# Mutating a minibinder against a Kickxellomycotina protein

The target was a polysaccharide biosynthesis domain-containing protein from Kickxellomycotina, possibly a single domain of it.

Target sequence: MLPTAEETANLQEIEMQWAVKAMTHAEVYMGILKAKPAKNIKLTQMDEDIYVDFRTEFPTLNIKNLNELEDFKSEAAKKKWRDFVAKYENYITDYNFGSLVRINSDEEYTEKNSMFVLRIQFLCIEIARLKEGYNNGFYEPSN

Starting minibinder sequence: QLRFSGEAIVYWILKLRDFSFFDDGFNPENMPKMPLSPSEIDALIKALEEILKKNGPDKEVESLLKVLKKLKKR

Co-folded model of the target and the binder:
């Protein structure tokens, strides 16, 4: 079934909106990592709960350097993420917003070092990176 | 003015189309809508036109430009 010209244009508008939003969010987040020591950064009121839940469901997921295929795109990973995300629908207002997560935690956002995720997936990964010490290198002290 | 290139925007749109978050695939009906501002529309048009000038014809870029130019006229 092929979409109409109007349906295609509407989808393209949403795609551009979502891409711009995800890229803007990533830029703001990198600014936060540079502005504050990682130990002082909280992303939600539920960071501790999210972290424990994430590591219970994904105990061996390598957050230092993500594997896009194994950790996110396999059929098993997609099912686990769907169930995980659903738990937070009523707790995280923007849980389904577009976000970019860095693949290698030591590097900044680039096309090759970024992958597209839902906001709650971003939160899981980055809360764990903050707690496990993978984001410590970005802070730029004022003096 | 955009802080990222037109190539980056096209890259992520194409990635989004092929990306499935869950076993039921990508669903644009669940995506929040964030209208593009007039300045964002102008910046996107400029960025995509520069891609066409640099790299020659591209069906996807031309389709996106058509959408943006319609939005600009509203």
């Amino acid at each position: 079934m092929l979409p109409t010209a109007e349906e295609t244009a509407n989808l393209q508008e949403i795609e551009m909106q979502w891409a711009v939003k995800a890229m803007t969010h990533a830029e703001v987040y990198m600014g936060i990592l540079k502005a504050k020591p990682a130990k002082n950064i909280k992303l939600t009121q539920m960071d501790e709960d999210i972290y424990v839940d994430f590591r219970t469901e994904f105990p061996t997921l390598n957050i230092k350097n993500l594997n896009e295929l194994e950790d996110f795109k396999s059929e098993a990973a997609k099912k686990k993420w769907r169930d995980f995300v659903a738990k937070y629908e009523n707790y995280i207002t923007d849980y389904n917003f577009g976000s970019l997560v860095r693949i290698n935690s030591d590097e900044e956002y680039t096309e090759k070092n970024s992958m597209f995720v839902l906001r709650i997936q971003f939160l899981c990964i980055e809360i764990a990176r903050l707690k496990e010490g993978y984001n410590n290198g970005f802070y730029e002290p004022s003096n | 003015q955009l802080r990222f290139s037109g190539e980056a925007i096209v890259y992520w749109i194409l990635k989004l189309r092929d990306f499935s978050f869950f076993d039921d695939g990508f669903n644009p009906e669940n995506m929040p809508k964030m209208p593009l501002s007039p300045s964002e529309i102008d910046a996107l048009i400029k960025a995509l036109e520069e891609i066409l000038k640099k790299n020659g014809p591209d069906k996807e870029v031309e389709s996106l430009l058509k959408v943006l130019k319609k939005l600009k006229k509203r």

Every structure and outcome here was predicted by a model rather than measured in an experiment.

## A8L, L36D and S63H

In the starting binder, which served as the first reference, loop residue L36 rested against target Q17 and V20. Binder S63 hydrogen-bonded to target Q12, and A8 grazed target M23 and E111.

The variant's predicted interface was far worse than the reference's. The model could not place it reliably. Putting a charged aspartate beside nonpolar target V20 may have been costly, though the other mutations could also have contributed.

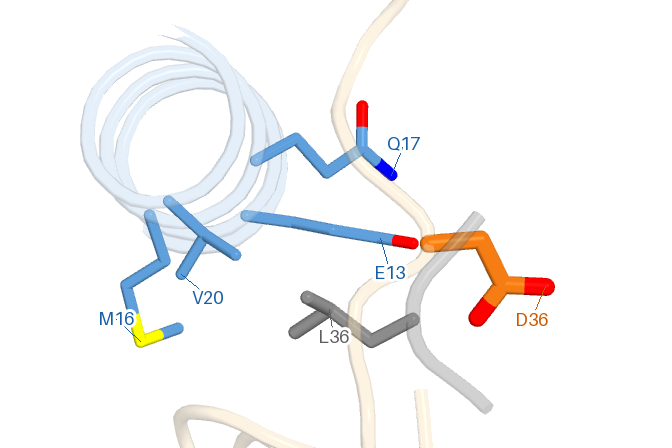
L36D near target M16, Q17 and V20, with the variant laid onto the reference's pose, the old side chain gray, the new one orange and target residues blue. Only one of the repeated predictions is pictured each time, with dashes for its possible hydrogen bonds; the text follows the consensus of the predictions, so the two can differ.

## R17K and F21W

Both mutations fell in the binder's first helix. R17 formed a salt bridge with target E15, while F21 lay against target W18, F116, V117 and L118.

The model indicated a greatly weakened interface. K17 only brushed target Q12 and E15, and W21 retained just target W18. Lysine preserves charge but has less reach than arginine, and tryptophan may have been too bulky here, so even conservative exchanges can spoil a fit.

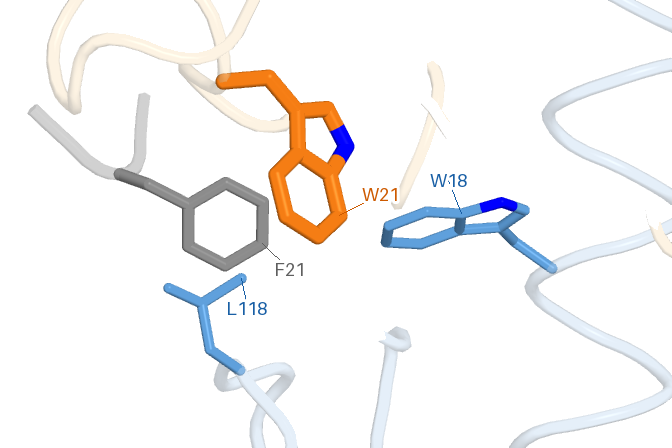
F21W beside target W18 and L118, with the old binder laid onto the new pose.

## I13M and K33E

Binder I13, in the first helix, touched target E15 and M16. Loop residue K33 had only marginal contact with target I14 and Q17.

The expectation from the model was much weaker binding. No dependable pose emerged. Flexible methionine might fit less snugly than branched isoleucine, but its effect could not be separated from the charge reversal.

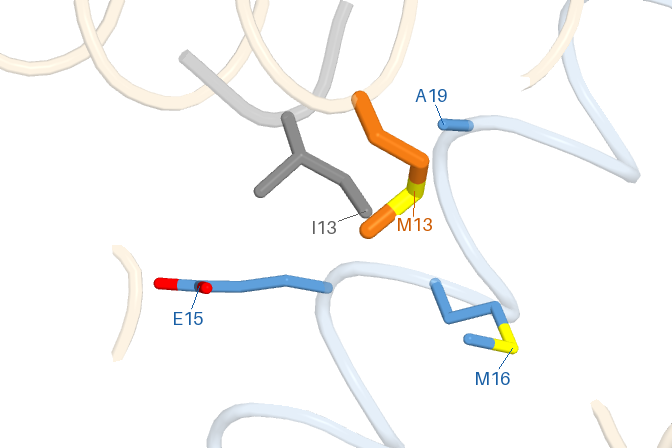
I13M with target E15, M16 and A19.

## R17L, F19A and P35K

In the first helix, binder R17 paired with target E15 and F19 leaned on target K73. The binder's loop residue P35 skimmed target Q17.

According to the prediction, this variant was far worse at holding the target. Its placement was uncertain. Leucine cannot form a salt bridge, which offered one plausible cause, alongside the loss of an aromatic ring and a loop-stiffening proline.

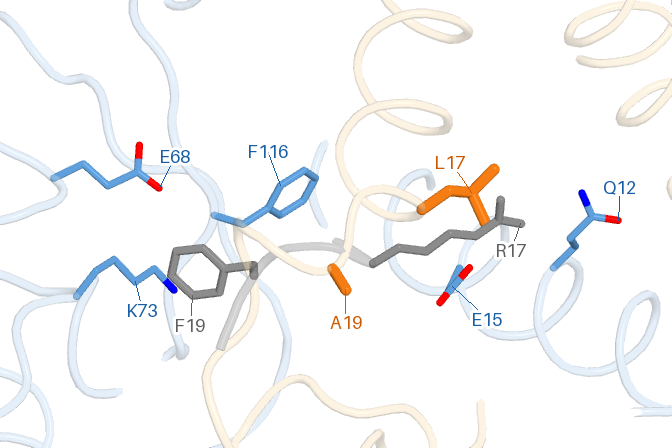
R17L and F19A with target Q12, E15, K73 and F116.

## W12F, L16V and M34K

On the first helix, binder W12 contacted target M23, L100, S114, M115 and F116, while L16 met target E15, W18 and F116. Loop residue M34 touched target K21 and made a backbone hydrogen bond to target Q17.

The computed interface was better than the reference's, and this variant became the reference. F12 kept most of the tryptophan's partners, exchanging target M115 for E111. V16 added target A19, and K34 stayed against target K21. Elsewhere, binder A8 settled against target E111, while binder F21 lost target W18 and F116. Smaller hydrophobic side chains may have let the helix seat more comfortably, although no mutation was tested alone.

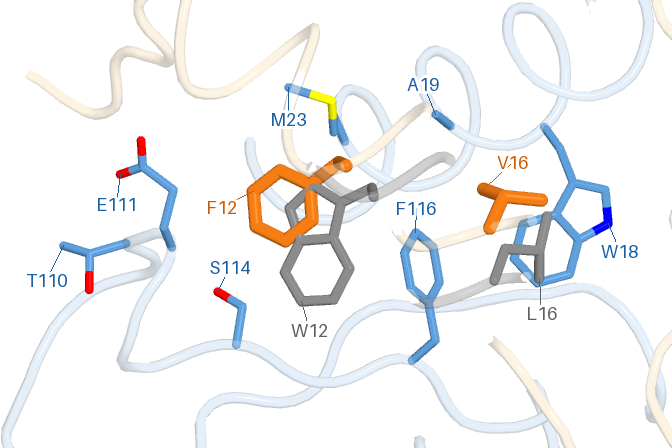
W12F and L16V among target W18, A19, M23, E111, S114 and F116.

## L2D and F22Y

Binder L2, near the N-terminus, lay against target E27. F22, at the end of the first helix, nestled among target W81, R82, V85 and L118.

In the model, the pair weakened the interface. Y22 left those neighbours and made a backbone hydrogen bond to target K78, while D2 formed a salt bridge with a lysine, target K34. The new polar contacts perhaps failed to repay the lost hydrophobic packing.

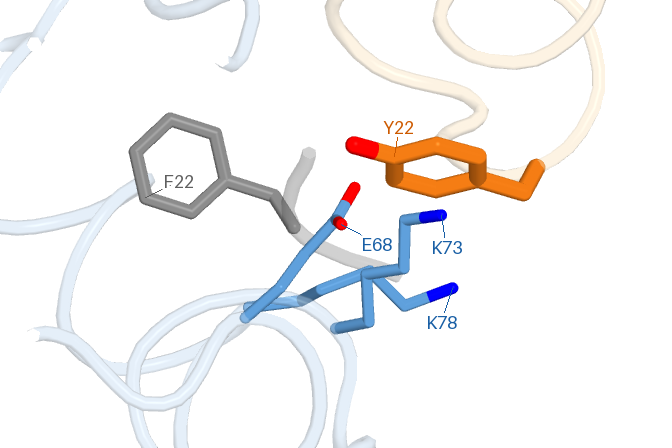
F22Y with target E68, K73 and K78, the old binder superimposed on the new pose.

## E7K, I13A and F26R

In the first helix, binder E7 grazed target E111 and I13 sat against target M16 and A19. Loop residue F26 touched target W18.

Binding was expected to be much weaker. Neither K7 nor R26 held a steady target contact, and A13 reached only target M16. The likely cost was the removal of hydrophobic surface in two places at once.

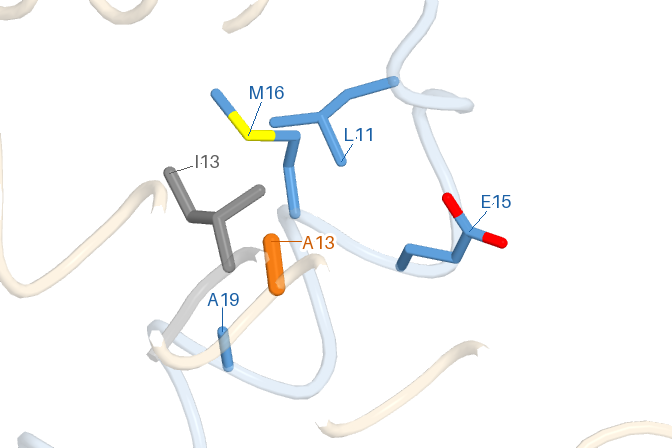
I13A near target L11, E15, M16 and A19.

## Y11L, K33A and L36I

Binder Y11, in the first helix, rested on target E111. In the long loop, K33 brushed target I14 and Q17, and L36 covered target M16, Q17 and V20.

The prediction made this binder far poorer at holding the target. The new leucine still met target E111, but I36 lost target M16 and A33 had no stable partner. Binder F12 also lost target F116. Isoleucine branches closer to the backbone than leucine, so shape may have mattered at position 36.

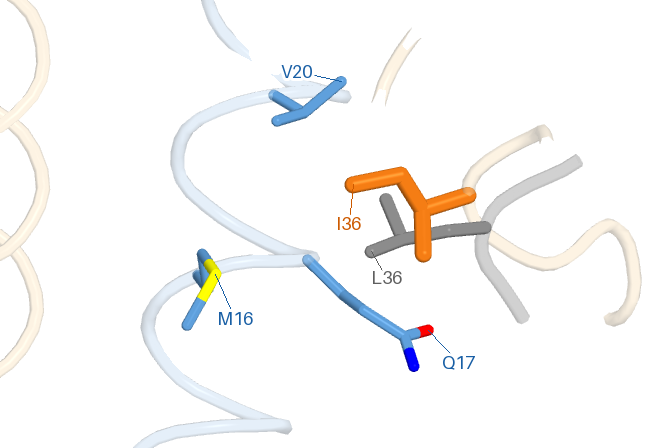
L36I with target M16, Q17 and V20.

## E60S and V67Y

These positions lay in the binder's third helix. E60 hydrogen-bonded to target Q12, and V67 fitted among target A9, Q12, E13 and M16.

The modelled interface fell far below the reference's. There was no trustworthy pose to inspect. Tyrosine was plausibly too large for the valine's space, and serine may have been too short to reach target Q12.

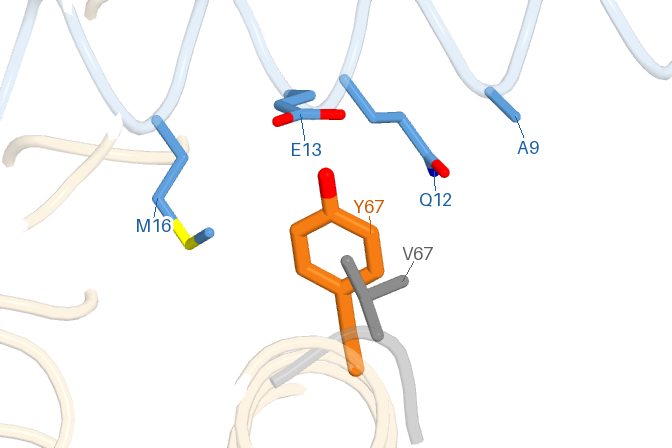
V67Y with target A9, Q12, E13 and M16.

## L2A, S5F and I13A

In the binder's opening loop, L2 touched target E27 and S5 had no consistent contact. Binder I13 lay against target M16 and A19.

The model reported a much weaker interface and could not settle on a pose. I13A had now appeared in two heavily penalized variants, which suggested a need for bulk there, though it was accompanied by other mutations both times.

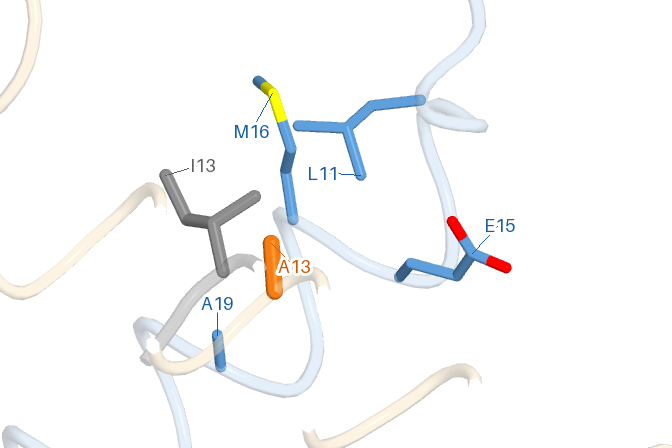
I13A alongside target L11, E15, M16 and A19.

## R17I and V67N

Binder R17 supplied the first helix's salt bridge to target E15, while V67 sat between target A9, Q12, E13 and M16.

The forecast was for far weaker binding. With no reliable placement, the explanation rested on chemistry: isoleucine cannot pair with a charge, and burying polar asparagine is costly unless it finds hydrogen-bond partners.

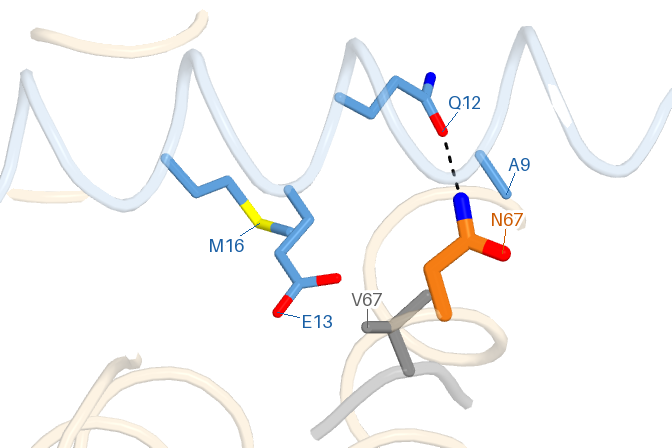
V67N among target A9, Q12, E13 and M16.

## A8T and P28L

Binder A8, early in the first helix, touched target E111. P28, in the long loop, only just reached target I14.

According to the prediction, the pair made the binder better at holding the target, and both mutations joined the reference. T8 kept its contact with target E111 and added hydrogen bonds to it, including through the backbone. L28 spread across target I14, E15 and W18, and nearby binder F26 gained target F97 and G98. Threonine's hydroxyl suits a glutamate neighbour, and leucine probably covered nonpolar surface that proline had left open. Either or both could have produced the gain.

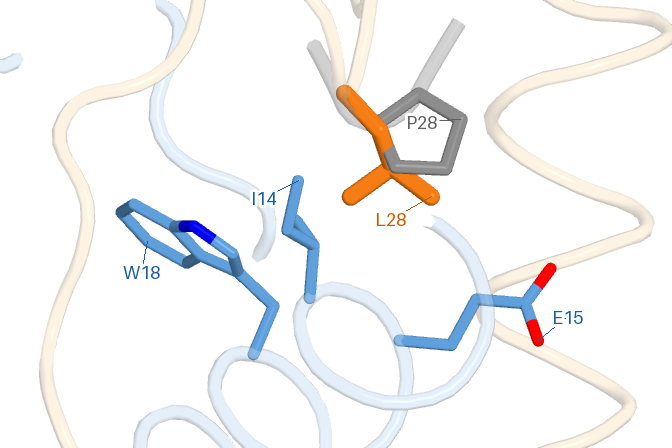
P28L with target I14, E15 and W18.

## E7D and K59P

Binder E7 lightly touched target E111, and K59, in the third helix, had no steady target partner.

The predicted interface was worse than the new reference's. D7 still grazed target E111 and P59 made no lasting contact, so the contacts did not explain the result. Aspartate and proline generally favor helices less than the residues they replaced, which might have mattered.

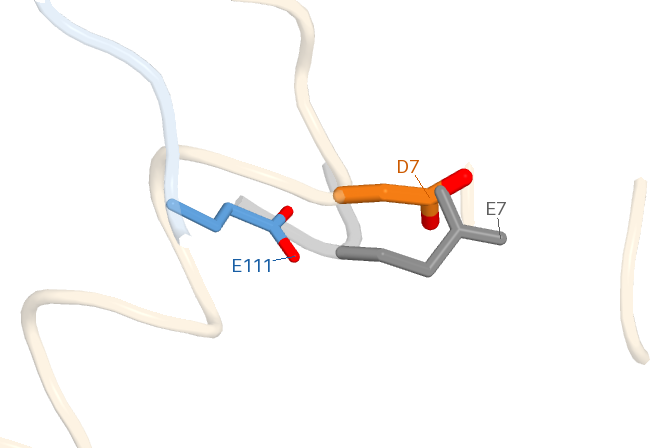
E7D beside target E111.

## K33L, E40S and L44I

Binder loop residue K33 skimmed target Q17. E40 and L44, in the second helix, both pressed against target V20.

By the model's account, these mutations greatly weakened the interface. L33 gained packing against target Q17 and W18, but S40 and I44 scarcely reached target V20. Loosening the second helix's contact may have outweighed the addition in the loop.

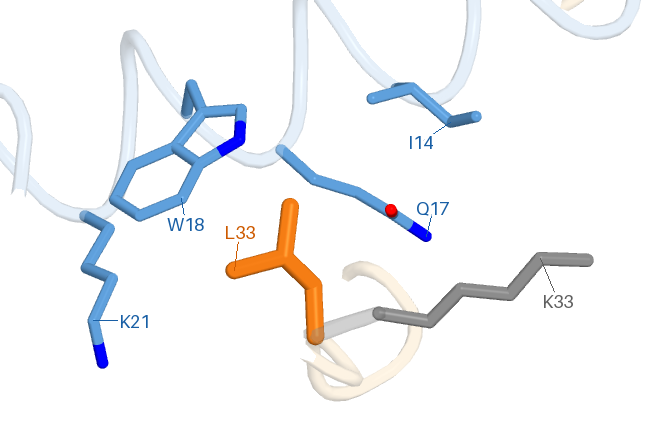
K33L with target I14, Q17, W18 and K21.

## P32Q and L68H

Binder loop residue P32 lay against target W18 and F97, with a backbone hydrogen bond to the tryptophan. L68, in the third helix, touched target M16.

Much weaker binding was expected, and the variant had no convincing pose. Both mutations put polar groups against hydrophobic partners, and removing proline may also have relaxed a useful loop shape.

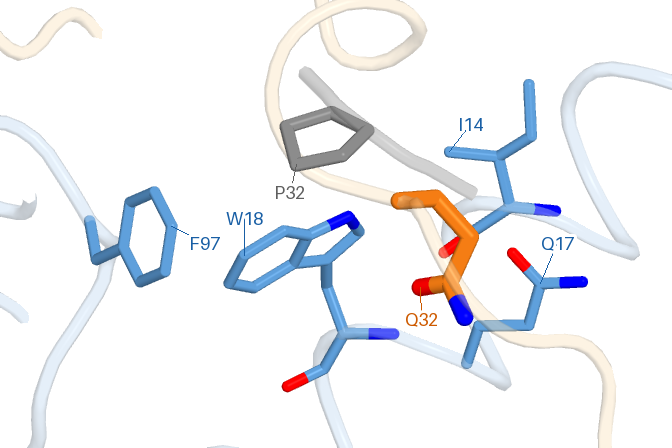
P32Q near target I14, Q17, W18 and F97, with the variant laid onto the reference's pose.

## Y11N, L36F and V67E

Binder Y11 contacted target E111, and L36 contacted target M16, Q17 and V20. V67 occupied its site among target A9, Q12, E13 and M16.

The binder's predicted hold on the target was far worse. N11 hydrogen-bonded to target E111, but binder T8 lost its contacts with that residue. F36 kept the leucine's partners, while E67 sat close to the like charge of target E13. Repulsion there and the disruption at T8 were both plausible causes.

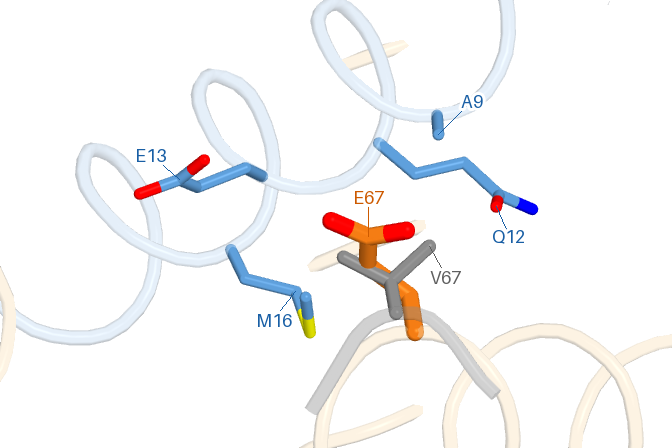
V67E with target A9, Q12, E13 and M16.

## L28V, E40I and L68Y

Binder L28 spanned target I14, E15 and W18. From the second and third helices, E40 met target V20 and L68 met target M16.

The computed interface was far poorer than the reference's. V28 touched target L11 and W18, with a backbone hydrogen bond to the latter, but gave up target I14 and E15. I40 had no steady contact. Y68 stayed on target M16, yet binder L64 lost that residue and E60 lost its hydrogen bond to target Q12. The larger ring may have displaced the third helix.

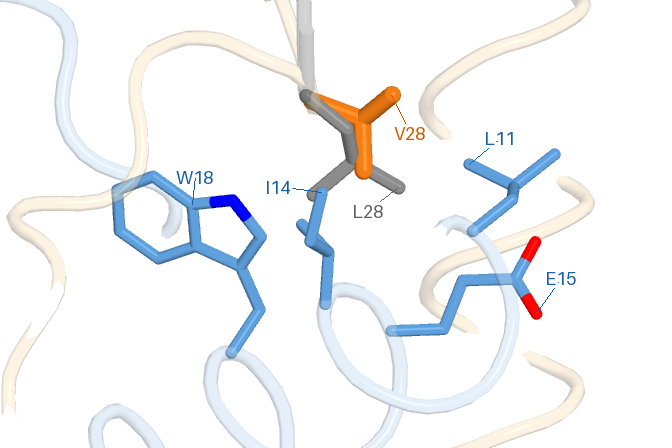
L28V with target L11, I14, E15 and W18.

## D23N, L28R and V67M

In the long loop, binder D23 formed a salt bridge with target K73, and L28 covered target I14, E15 and W18. V67 touched target A9, Q12, E13 and M16.

The model showed a much weakened interface. N23 lost the salt bridge. R28 made a new one with target E15 but left target I14 and W18, and binder F26 lost target F97 and G98. M67 retained only target E13 and M16. The new charge pair apparently could not offset these losses.

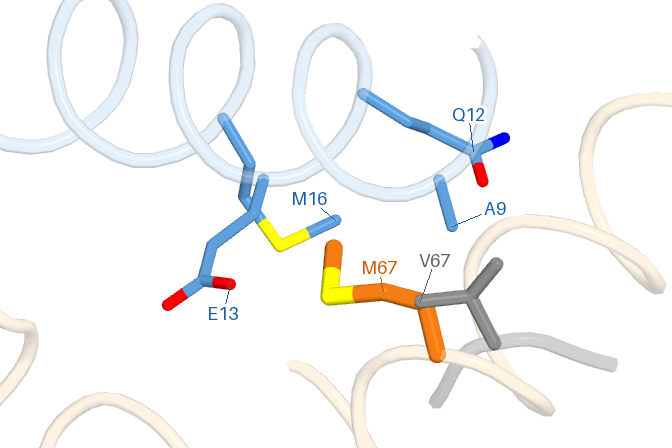
V67M near target A9, Q12, E13 and M16.

## F4M and Y11M

Binder F4, in the opening loop, rested against target M23, and Y11 against target E111.

Binding was predicted to weaken. Both methionines kept those partners, and binder K15 gained hydrogen bonds to the backbone of target E111 and S114. However, binder T8 lost its contacts with target E111, as it had in the Y11N variant, hinting that the tyrosine helped to position this end of the helix.

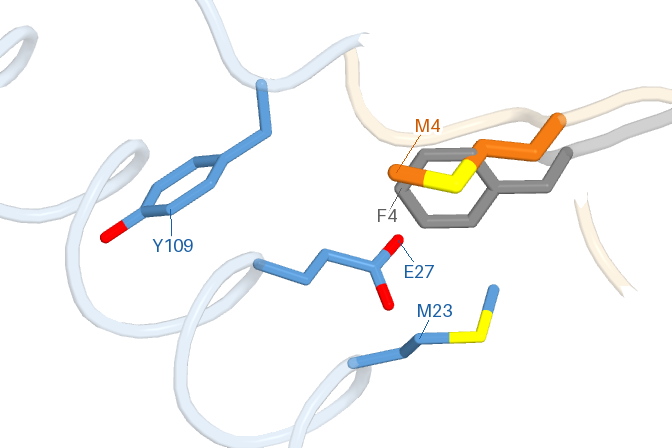
F4M with target M23, E27 and Y109.

## The final design and what the target favors

The best design was the reference established by A8T and P28L, which also carried W12F, L16V and M34K. It ranked far above the start in the predictions, and its interface was modelled with confidence.

Final sequence: QLRFSGETIVYFILKVRDFSFFDDGFNLENMPKKPLSPSEIDALIKALEEILKKNGPDKEVESLLKVLKKLKKR

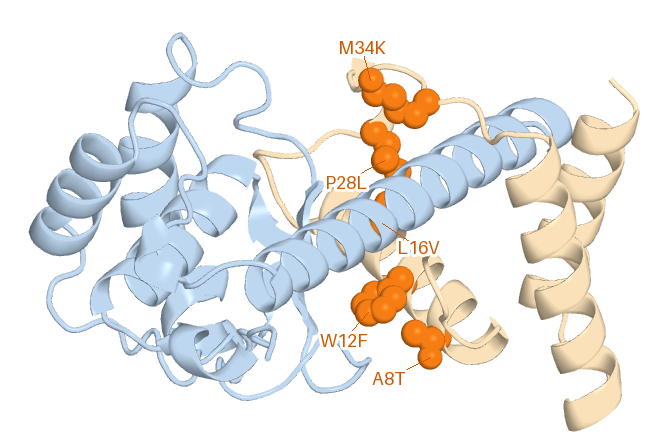
The whole final complex, with the target pale blue, the binder pale orange and side chains that differ from the start as orange spheres.

Because mutations always came in groups, the preferences at single positions remained inferences. On the binder's first helix, the predictions favored moderately sized hydrophobic residues, F12, I13 and V16, against the target surface formed by M16, W18, A19, M23, L100 and F116. Around them, they favored a small hydrogen-bonding T8 and an aromatic Y11 beside target E111, and R17 paired with target E15.

In the binder's long loop, the favored arrangement surrounded target W18 with nonpolar F26, L28, M31 and P32, while acidic D23 and D24 paired with target K73 and R82. Binder L36, E40 and L44 covered target V20. On the third helix, aliphatic L64, V67 and L68 gathered around target M16, with polar E60 and S63 hydrogen-bonding to target Q12.

The predictions disfavored every variant that replaced binder Y11, I13, R17, L36 or L68, and every one that put a larger, polar or acidic residue in place of compact V67. They also argued against giving up hydrophobic packing for a new salt bridge. What they favored was modest adjustment of size and shape that kept the hydrophobic contacts and the polar pairs around them.